# A nanobody against 30S ribosomal protein S24e

The nanobody covers a stretch of β-strand near the target's N-terminus, the loop that follows it, and a second loop at the end of a helix. The target is 30S ribosomal protein S24e from Parvarchaeum, or possibly one domain of it. All structures and outcomes here are computed, so real binding may differ.

Target sequence: MELKIESNKNDMYFDRDIIEFRIKLESGEMAKIEDVKKALEAQGVNGTILIYTIKSLYGKNEAKGIAHLYKDEKTAMKVLPKYILKKNGIENGKEETKKQ

Starting nanobody: QVQLVESGGGLVRTGGSLRLSCAASGSISSDLTFKWYRQAPGLQREWIATINSEGGAMYASSVEGRFTGSRENEETVYLYLNNLEPEDTAVYYCEVIDRGYRASYWGQGTQVTVSS

Backbone model:
Amino acid sequence: MELKIESNKNDMYFDRDIIEFRIKLESGEMAKIEDVKKALEAQGVNGTILIYTIKSLYGKNEAKGIAHLYKDEKTAMKVLPKYILKKNGIENGKEETKKQ
Amino acid sequence: QVQLVESGGGLVRTGGSLRLSCAASGSISSDLTFKWYRQAPGLQREWIATINSEGGAMYASSVEGRFTGSRENEETVYLYLNNLEPEDTAVYYCEVIDRGYRASYWGQGTQVTVSS
Repeated sequence: MELKIESNKNDMYFDRDIIEFRIKLESGEMAKIEDVKKALEAQGVNGTILIYTIKSLYGKNEAKGIAHLYKDEKTAMKVLPKYILKKNGIENGKEETKKQ
Repeated sequence: QVQLVESGGGLVRTGGSLRLSCAASGSISSDLTFKWYRQAPGLQREWIATINSEGGAMYASSVEGRFTGSRENEETVYLYLNNLEPEDTAVYYCEVIDRGYRASYWGQGTQVTVSS
């Protein structure tokens, strides 16, 4: 996939950056969240990246999306609903079970 | 009190280069992120680059490959504008986001004019 960042703004209220991006997908390629995160990192996005939305553009092998950039996971967990955290691989309370 | 000092704007011919700088001083923390914007006549202000506190940079697609951001130190960043075109003519603004004190500040802008 080829990712282009269209905007990056700071949201001081929730202590995050909001990133708007577009992606071009190769034939048969899917916009998987982990691949999008890796593409954002390759574009210089460093920190805790959570994908908020990805929407396909009608009639094209393209999608547009919104990502959030937090300083750490704790900040994201205070702000985002569980379903967004889950789709990004973050689950409240489940990290405690890893200490067994 | 925080002060931002922008400099480096000017008049250049198509294909030319400039270096913009933005320096923050005053009551600031050590956790600063700098963002560059530009506003051409009659258009909305456009984000073009972010330089994070660790020196990493990200760019808008409109300037990727032509503009390079770098961090001189915790309080100063540069934006190198290469292969300039008339469409790059704008007032360029610096914003500093102080994540330690949860505040942001804007510079007054520096004019870049690219002649054909």

Numbering is sequential along each chain and follows no antibody scheme. At the start, the binder's Lys35 and Thr50 hydrogen-bond to target Asn8, and Lys35 also forms a salt bridge with target Asp17. Framework Trp47 lies along target Ile5 through Asn8, while framework Ser61 makes a backbone-to-backbone hydrogen bond with Ile5. Each variant is built on the running best, initially this design.

## CDR1 and CDR3 around target Asn10 and Met12

Predicted affinity after D31Q+R99W+A103F stands below that of the running best. In CDR1, neutral Gln31 gives up the salt bridge that Asp31 makes with target Lys71. In CDR3, Trp99 gains packing against target Asn10, Asp15, Arg16 and Asp17, while Phe103 only grazes target Met12. The lost charge pair may outweigh the new packing, though the effects cannot be separated.

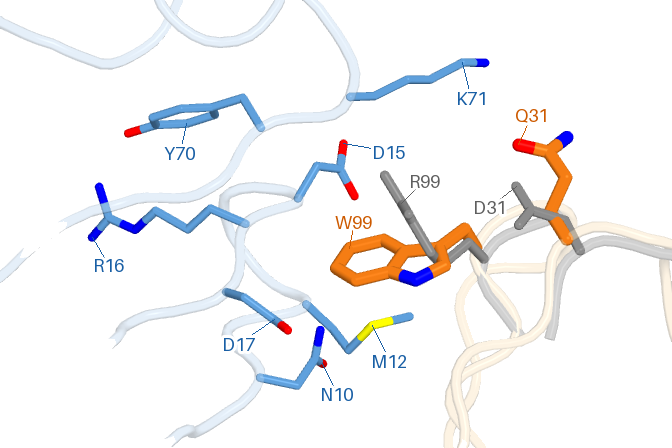
R99W and D31Q near target Asn10, Asp15, Asp17 and Lys71, with old side chains gray, new ones orange and target residues blue. These views use one predicted model apiece and draw its polar contacts as dashes; the description keeps to bonds found in a majority of the models.

The computed verdict on K35G is greatly reduced binding. The binder's Lys35 bonds to target Asn8, rests against Asn10 and pairs with Asp17. Glycine can do none of this, and no reliable pose emerges, suggesting that the long, positive side chain anchors the complex.

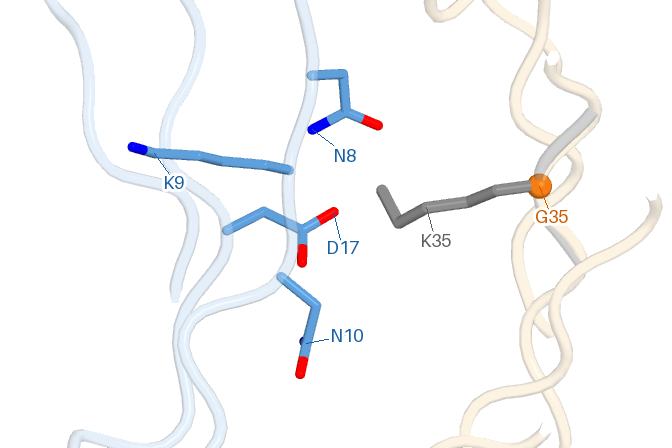
K35G overlaid on the earlier pose, with target Asn8, Lys9, Asn10 and Asp17.

If A103I is tested, it is expected to come out about level with the running best. Isoleucine, like alanine, only brushes target Met12, so the extra bulk apparently finds little to cover. The binder's Arg102 gains a hydrogen bond to the backbone of target Tyr13, without evident benefit.

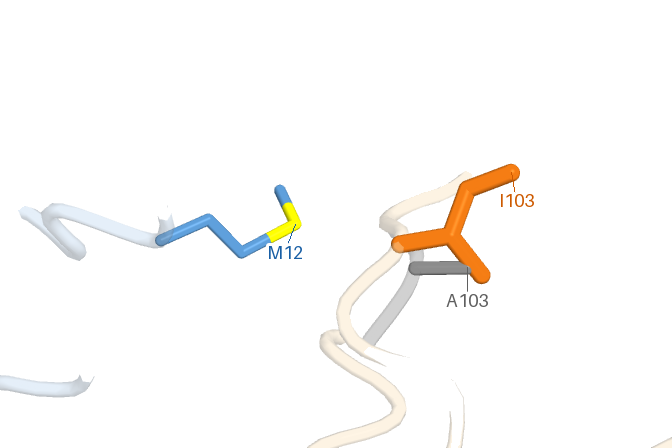
A103I beside target Met12.

Modelled affinity after I97V stands roughly level with that of the running best. Both branched side chains sit against target Asn10, so this CDR3 contact seems not to need isoleucine's extra carbon.

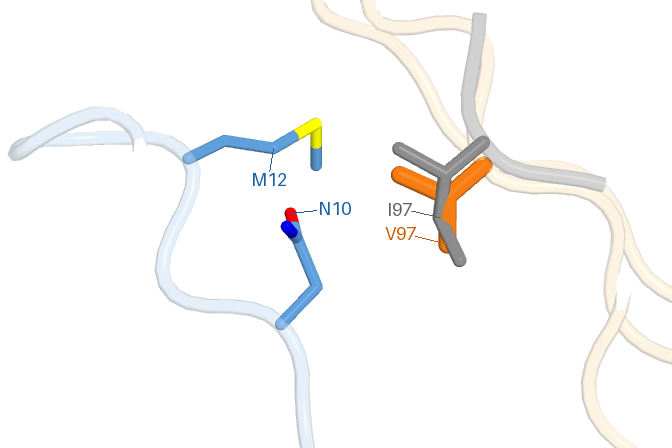
I97V with target Asn10 and Met12.

The predicted verdict on Y59F+I97P+A103P is much weaker binding, with no dependable pose. Beforehand, the binder's Ile97 lies against target Asn10, while Tyr59 and Ala103 are peripheral. Proline restricts the backbone and removes its amide hydrogen, so the pair may distort CDR3, though neither is tried alone. The starting design remains the running best.

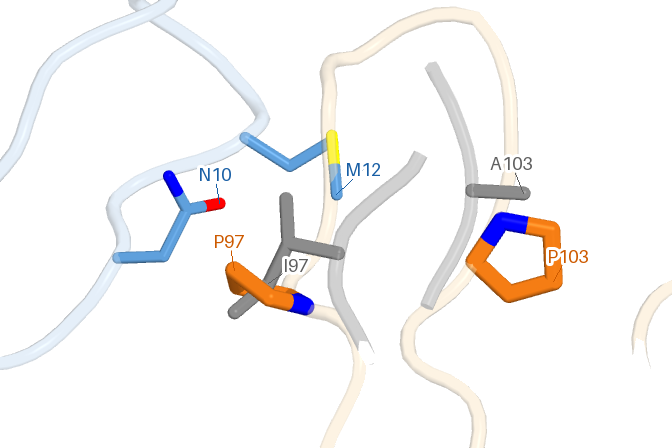
I97P and A103P overlaid on the earlier pose, near target Asn10 and Met12.

## CDR2 between the strands and the Gly44 loop

If G56N+A57T+M58I is tested, it is expected to finish ahead of the running best. In CDR2, Ile58 keeps methionine's contacts with target Ile5, Asn8 and Val45 and adds Gly44. Asn56 and Thr57 touch the target only lightly, and the binder's Lys35 gains a hydrogen bond to the backbone of target Asn8. A branched side chain may fit this partly hydrophobic patch better, but the credit belongs to the group, and all three replacements are carried forward.

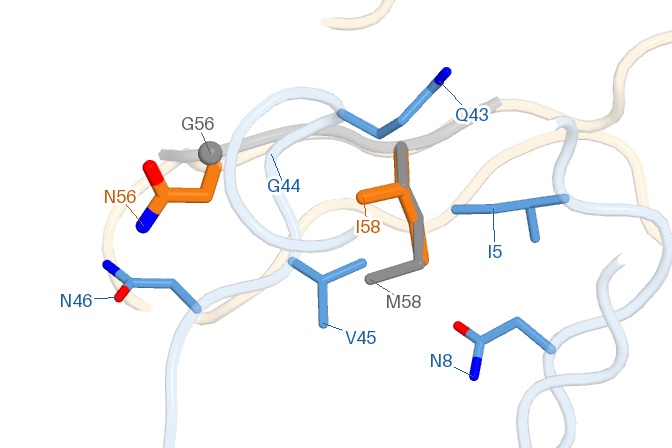
M58I and G56N with target Ile5, Asn8, Gly44, Val45 and Asn46.

Predicted affinity after N52Y stands far above that of the running best. The binder's Asn52 hardly reaches target Asn46, whereas Tyr52 hydrogen-bonds to target Asp17 and packs against Leu69. Tyrosine plausibly suits this mixed surface by offering a ring to the leucine and a hydroxyl to the carboxylate. The binder's Asn56 also gains a bond to the backbone of target Gly44, while Lys35 loses its recent backbone bond. Tyr52 is kept.

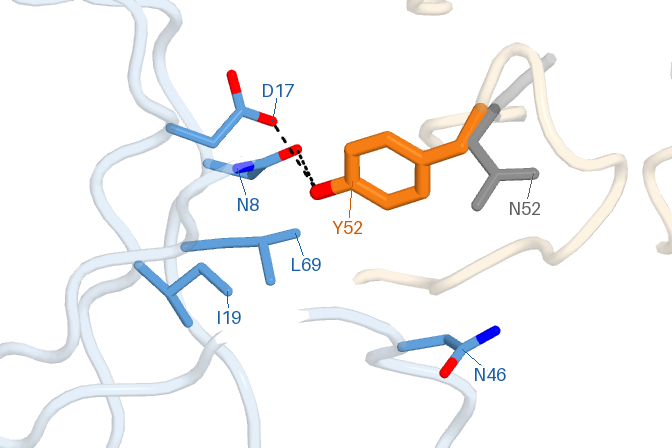
N52Y among target Asn8, Asp17, Ile19, Asn46 and Leu69.

The modelled verdict on Y59R+R99G+A103R is improved binding. The replaced positions explain little: the arginines only skim target Ile5 and Met12, and Gly99 has no stable contact. Elsewhere, the binder's Glu54 gains a hydrogen bond to target Asn46, and framework Glu64 a salt bridge with target Lys4. The benefit may therefore be indirect, and all three replacements join the running best.

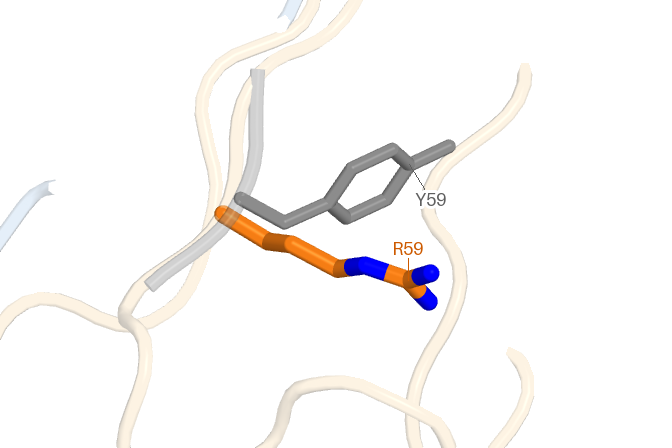
Y59R, with no target residue near enough to be drawn.

If T50L is tested, it is predicted to fall far behind the running best. The binder's Thr50 hydrogen-bonds to target Asn8. Leucine has no hydroxyl and is bulkier, and either difference could explain why the variant finds no reliable pose.

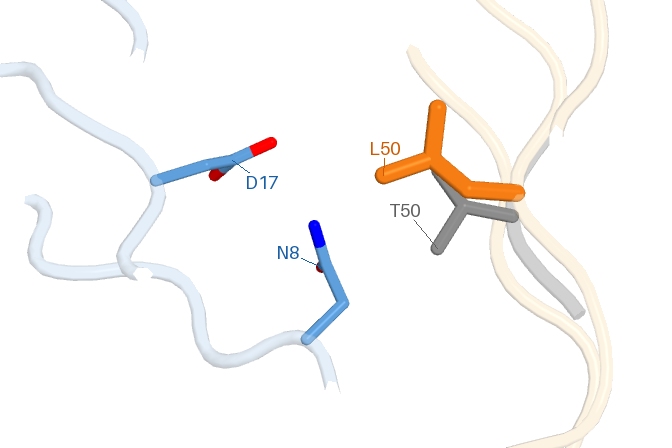
T50L beside target Asn8 and Asp17.

Computed affinity after T57A stands about level with that of the running best. Either residue only grazes target Gln43 and Gly44, which suggests that threonine contributed little when it arrived with Asn56 and Ile58. Thr57 stays in place.

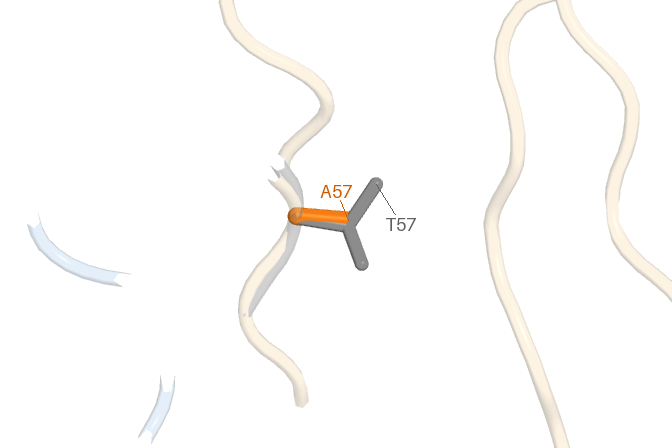
T57A, with no target residue close enough to show.

## The target loops at Gly44 and Met12

The predicted verdict on N56I+I97V+S104G is sharply reduced binding. Ile56 rests on target Gly44 but lacks the amide with which Asn56 bonds to its backbone, and the binder's Glu54 and Glu64 lose their polar contacts. Val97 still packs on target Asn10 and Met12, and position 104 remains marginal. Since I97V alone was neutral in an earlier background, suspicion falls on Ile56, although glycine could also loosen CDR3.

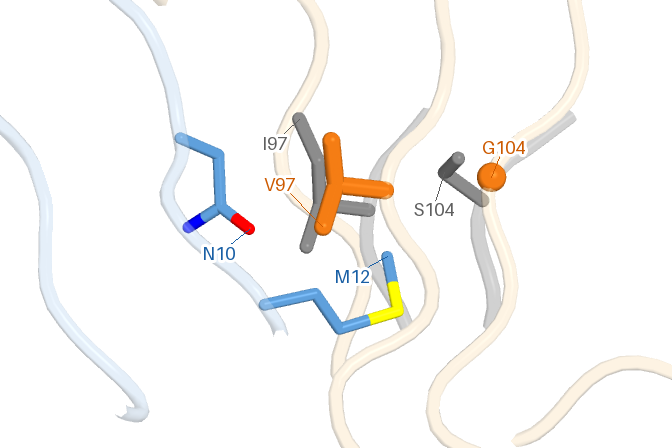
I97V and S104G near target Asn10 and Met12.

If Y52M+I58Q+R102M is tested, it is expected to trail the running best by a wide margin. No pose can be trusted. The replacements remove the binder's tyrosine from target Asp17 and Leu69, put a polar side chain where Ile58 meets target Ile5 and Val45, and take away the arginine that bonds to the backbone of target Met12. Any of these could contribute.

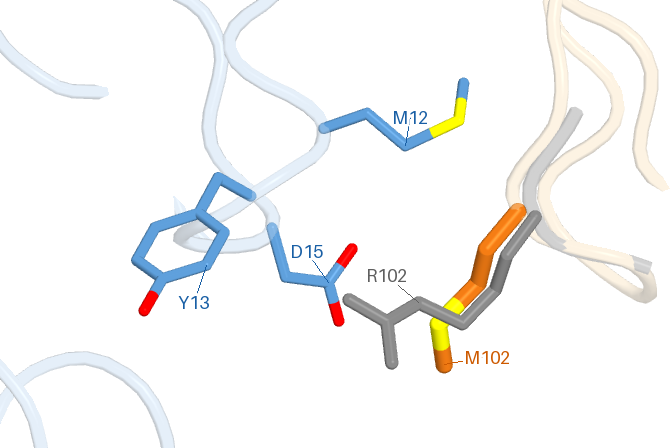
R102M overlaid on the earlier pose, with target Met12, Tyr13 and Asp15.

Modelled affinity after Y52N+R102L+S104R stands far below that of the running best. Asn52 holds no stable contact, and Leu102 loses the bond to the backbone of target Met12. The binder's Glu54 and Asn56 also release target Asn46 and Gly44, and Lys35 stops packing on Asn10. Arg104 adds hydrogen bonds to target Asn10 and packs on Met12, apparently too little to compensate.

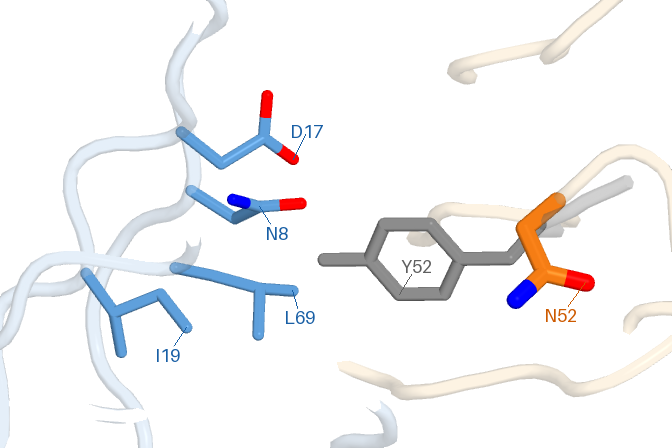
Y52N with target Asn8, Asp17, Ile19 and Leu69.

## The surface from target Ile5 to Asp17 and Leu69

The computed verdict on Y52M alone is reduced binding. Methionine settles against target Val45, giving up both the Asp17 hydrogen bond and the Leu69 packing. A flexible hydrophobic chain thus seems an incomplete substitute for tyrosine. The loss is smaller than with Y52M+I58Q+R102M, implying that at least one of those companions carries its own cost.

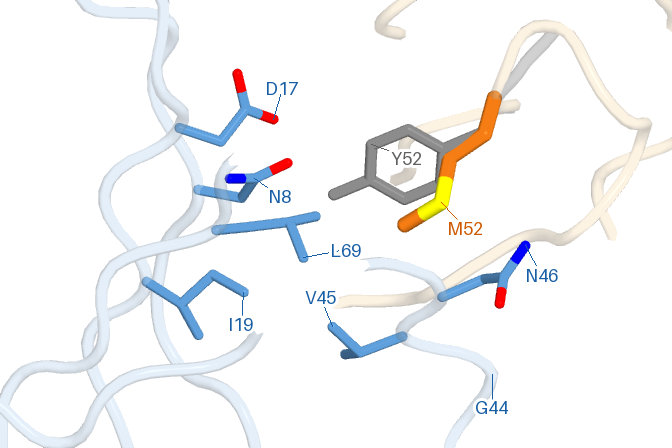
Y52M with target Asp17, Val45 and Leu69.

If E54K+I58M+R59I is tested, it is predicted to land far behind the running best. Lys54 reverses a charge and loses the hydrogen bond to target Asn46, while Ile59 stays peripheral. Yet Met58 extends its packing to target Ile19, the binder's Lys35 and Trp47 gain bonds to the backbone of target Asn8, and framework Tyr37 meets target Lys9. The contacts do not readily explain so large a drop.

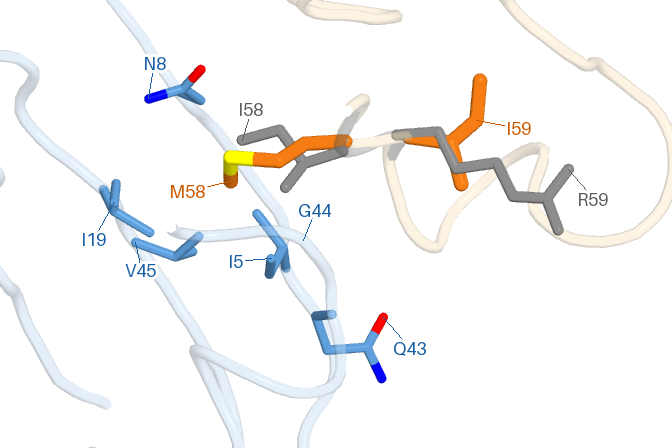
I58M and R59I near target Ile5, Asn8, Ile19, Gly44 and Val45.

Predicted affinity after Y52F+I58V+R103K stands below that of the running best. Phe52 keeps target Leu69 but has no hydroxyl for Asp17, the shorter Val58 no longer reaches target Asn8, and Lys103 remains marginal. The binder's Asn56 gains packing on target Asn46, but Glu54 and Glu64 lose their polar contacts. The result fits a role for the tyrosine hydroxyl without isolating it.

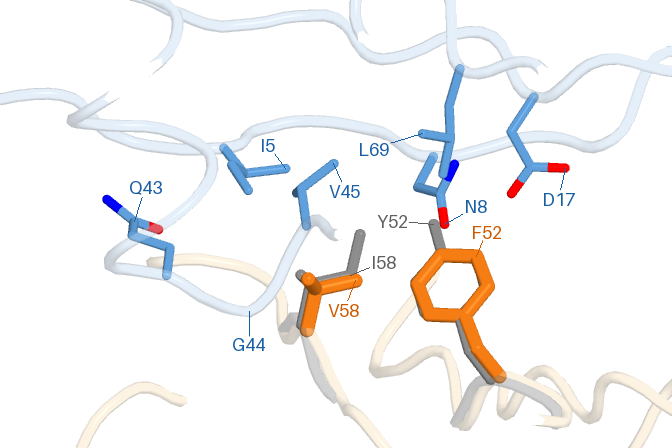
I58V and Y52F with target Ile5, Asn8, Asp17, Val45 and Leu69.

The modelled verdict on S104T is essentially unchanged binding. Both small hydroxyl side chains just brush target Met12, so the added methyl group probably has little to do. Ser104 is retained.

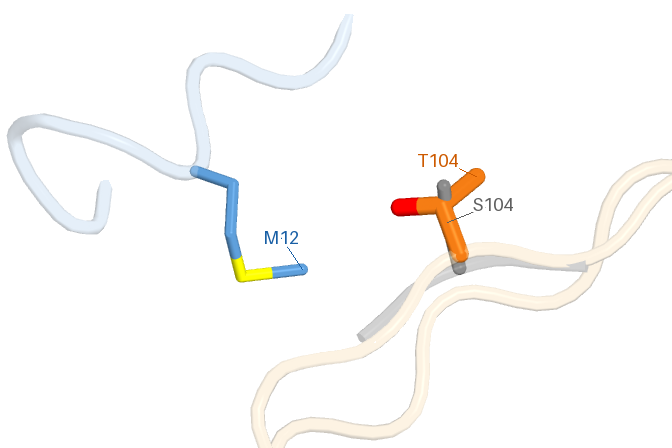
S104T beside target Met12.

If K35A+Y52E+S104T is tested, it is expected to come out far behind the running best, with no reliable pose. Ala35 and Glu52 remove both of the binder's partners for target Asp17, and the glutamate could also repel it. With S104T neutral alone, these two are the likely causes.

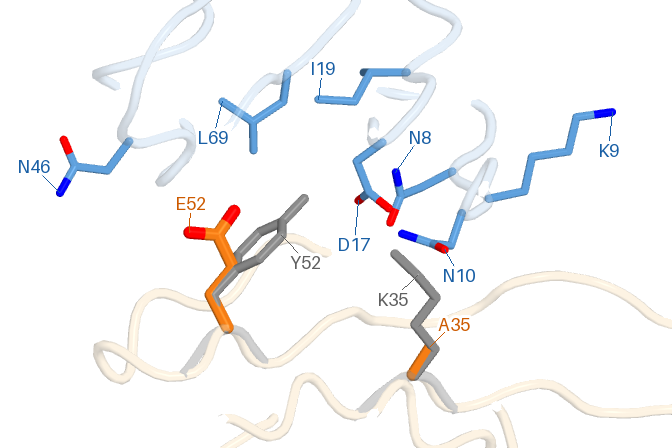
Y52E and K35A overlaid on the earlier pose, around target Asn8, Asn10, Asp17 and Leu69.

## What the target wants from a binder

The best design overall carries N52Y+G56N+A57T+M58I+Y59R+R99G+A103R. It has a confidently modelled interface and is predicted to bind far better than the start.

Final nanobody: QVQLVESGGGLVRTGGSLRLSCAASGSISSDLTFKWYRQAPGLQREWIATIYSEGNTIRASSVEGRFTGSRENEETVYLYLNNLEPEDTAVYYCEVIDGGYRRSYWGQGTQVTVSS

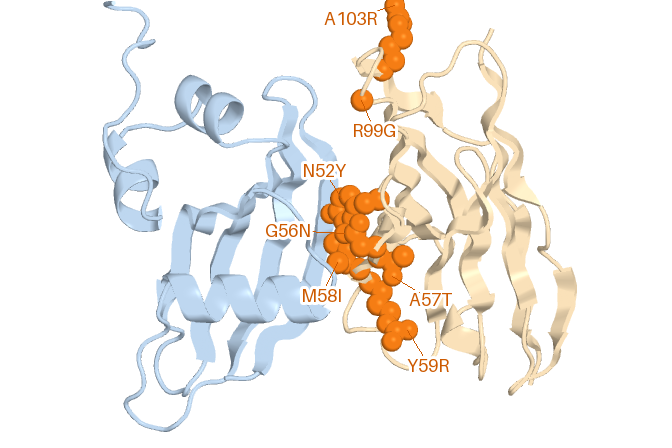
The final complex, with the target pale blue, the binder pale orange and side chains that differ from the start as orange spheres.

The predictions favor a polar center at target Asn8 and Asp17, served by three binder positions: a long, positive lysine at 35, a small hydroxyl-bearing threonine at 50, and a tyrosine at 52 that reaches both Asp17 and Leu69. Single replacements support each choice.

Evidence for the surrounding positions comes mostly from combined replacements. It favors hydrophobic Ile58 over target Ile5 and Val45, and hydrogen-bonding side chains at binder positions 54, 56 and 102 for target Asn46 and the Gly44 and Met12 backbones. Framework Trp47, Ser61 and Glu64 cover the target's first strand but are never varied. Binder position 97 accepts isoleucine or valine, and 57, 103 and 104 tolerate the modest single replacements tried.

The predictions argue against shortening Lys35, putting a bulky hydrophobic residue at 50 or replacing Tyr52. Less directly, they also disfavor prolines in CDR3 and trading the surrounding hydrogen bonds for hydrophobic contact.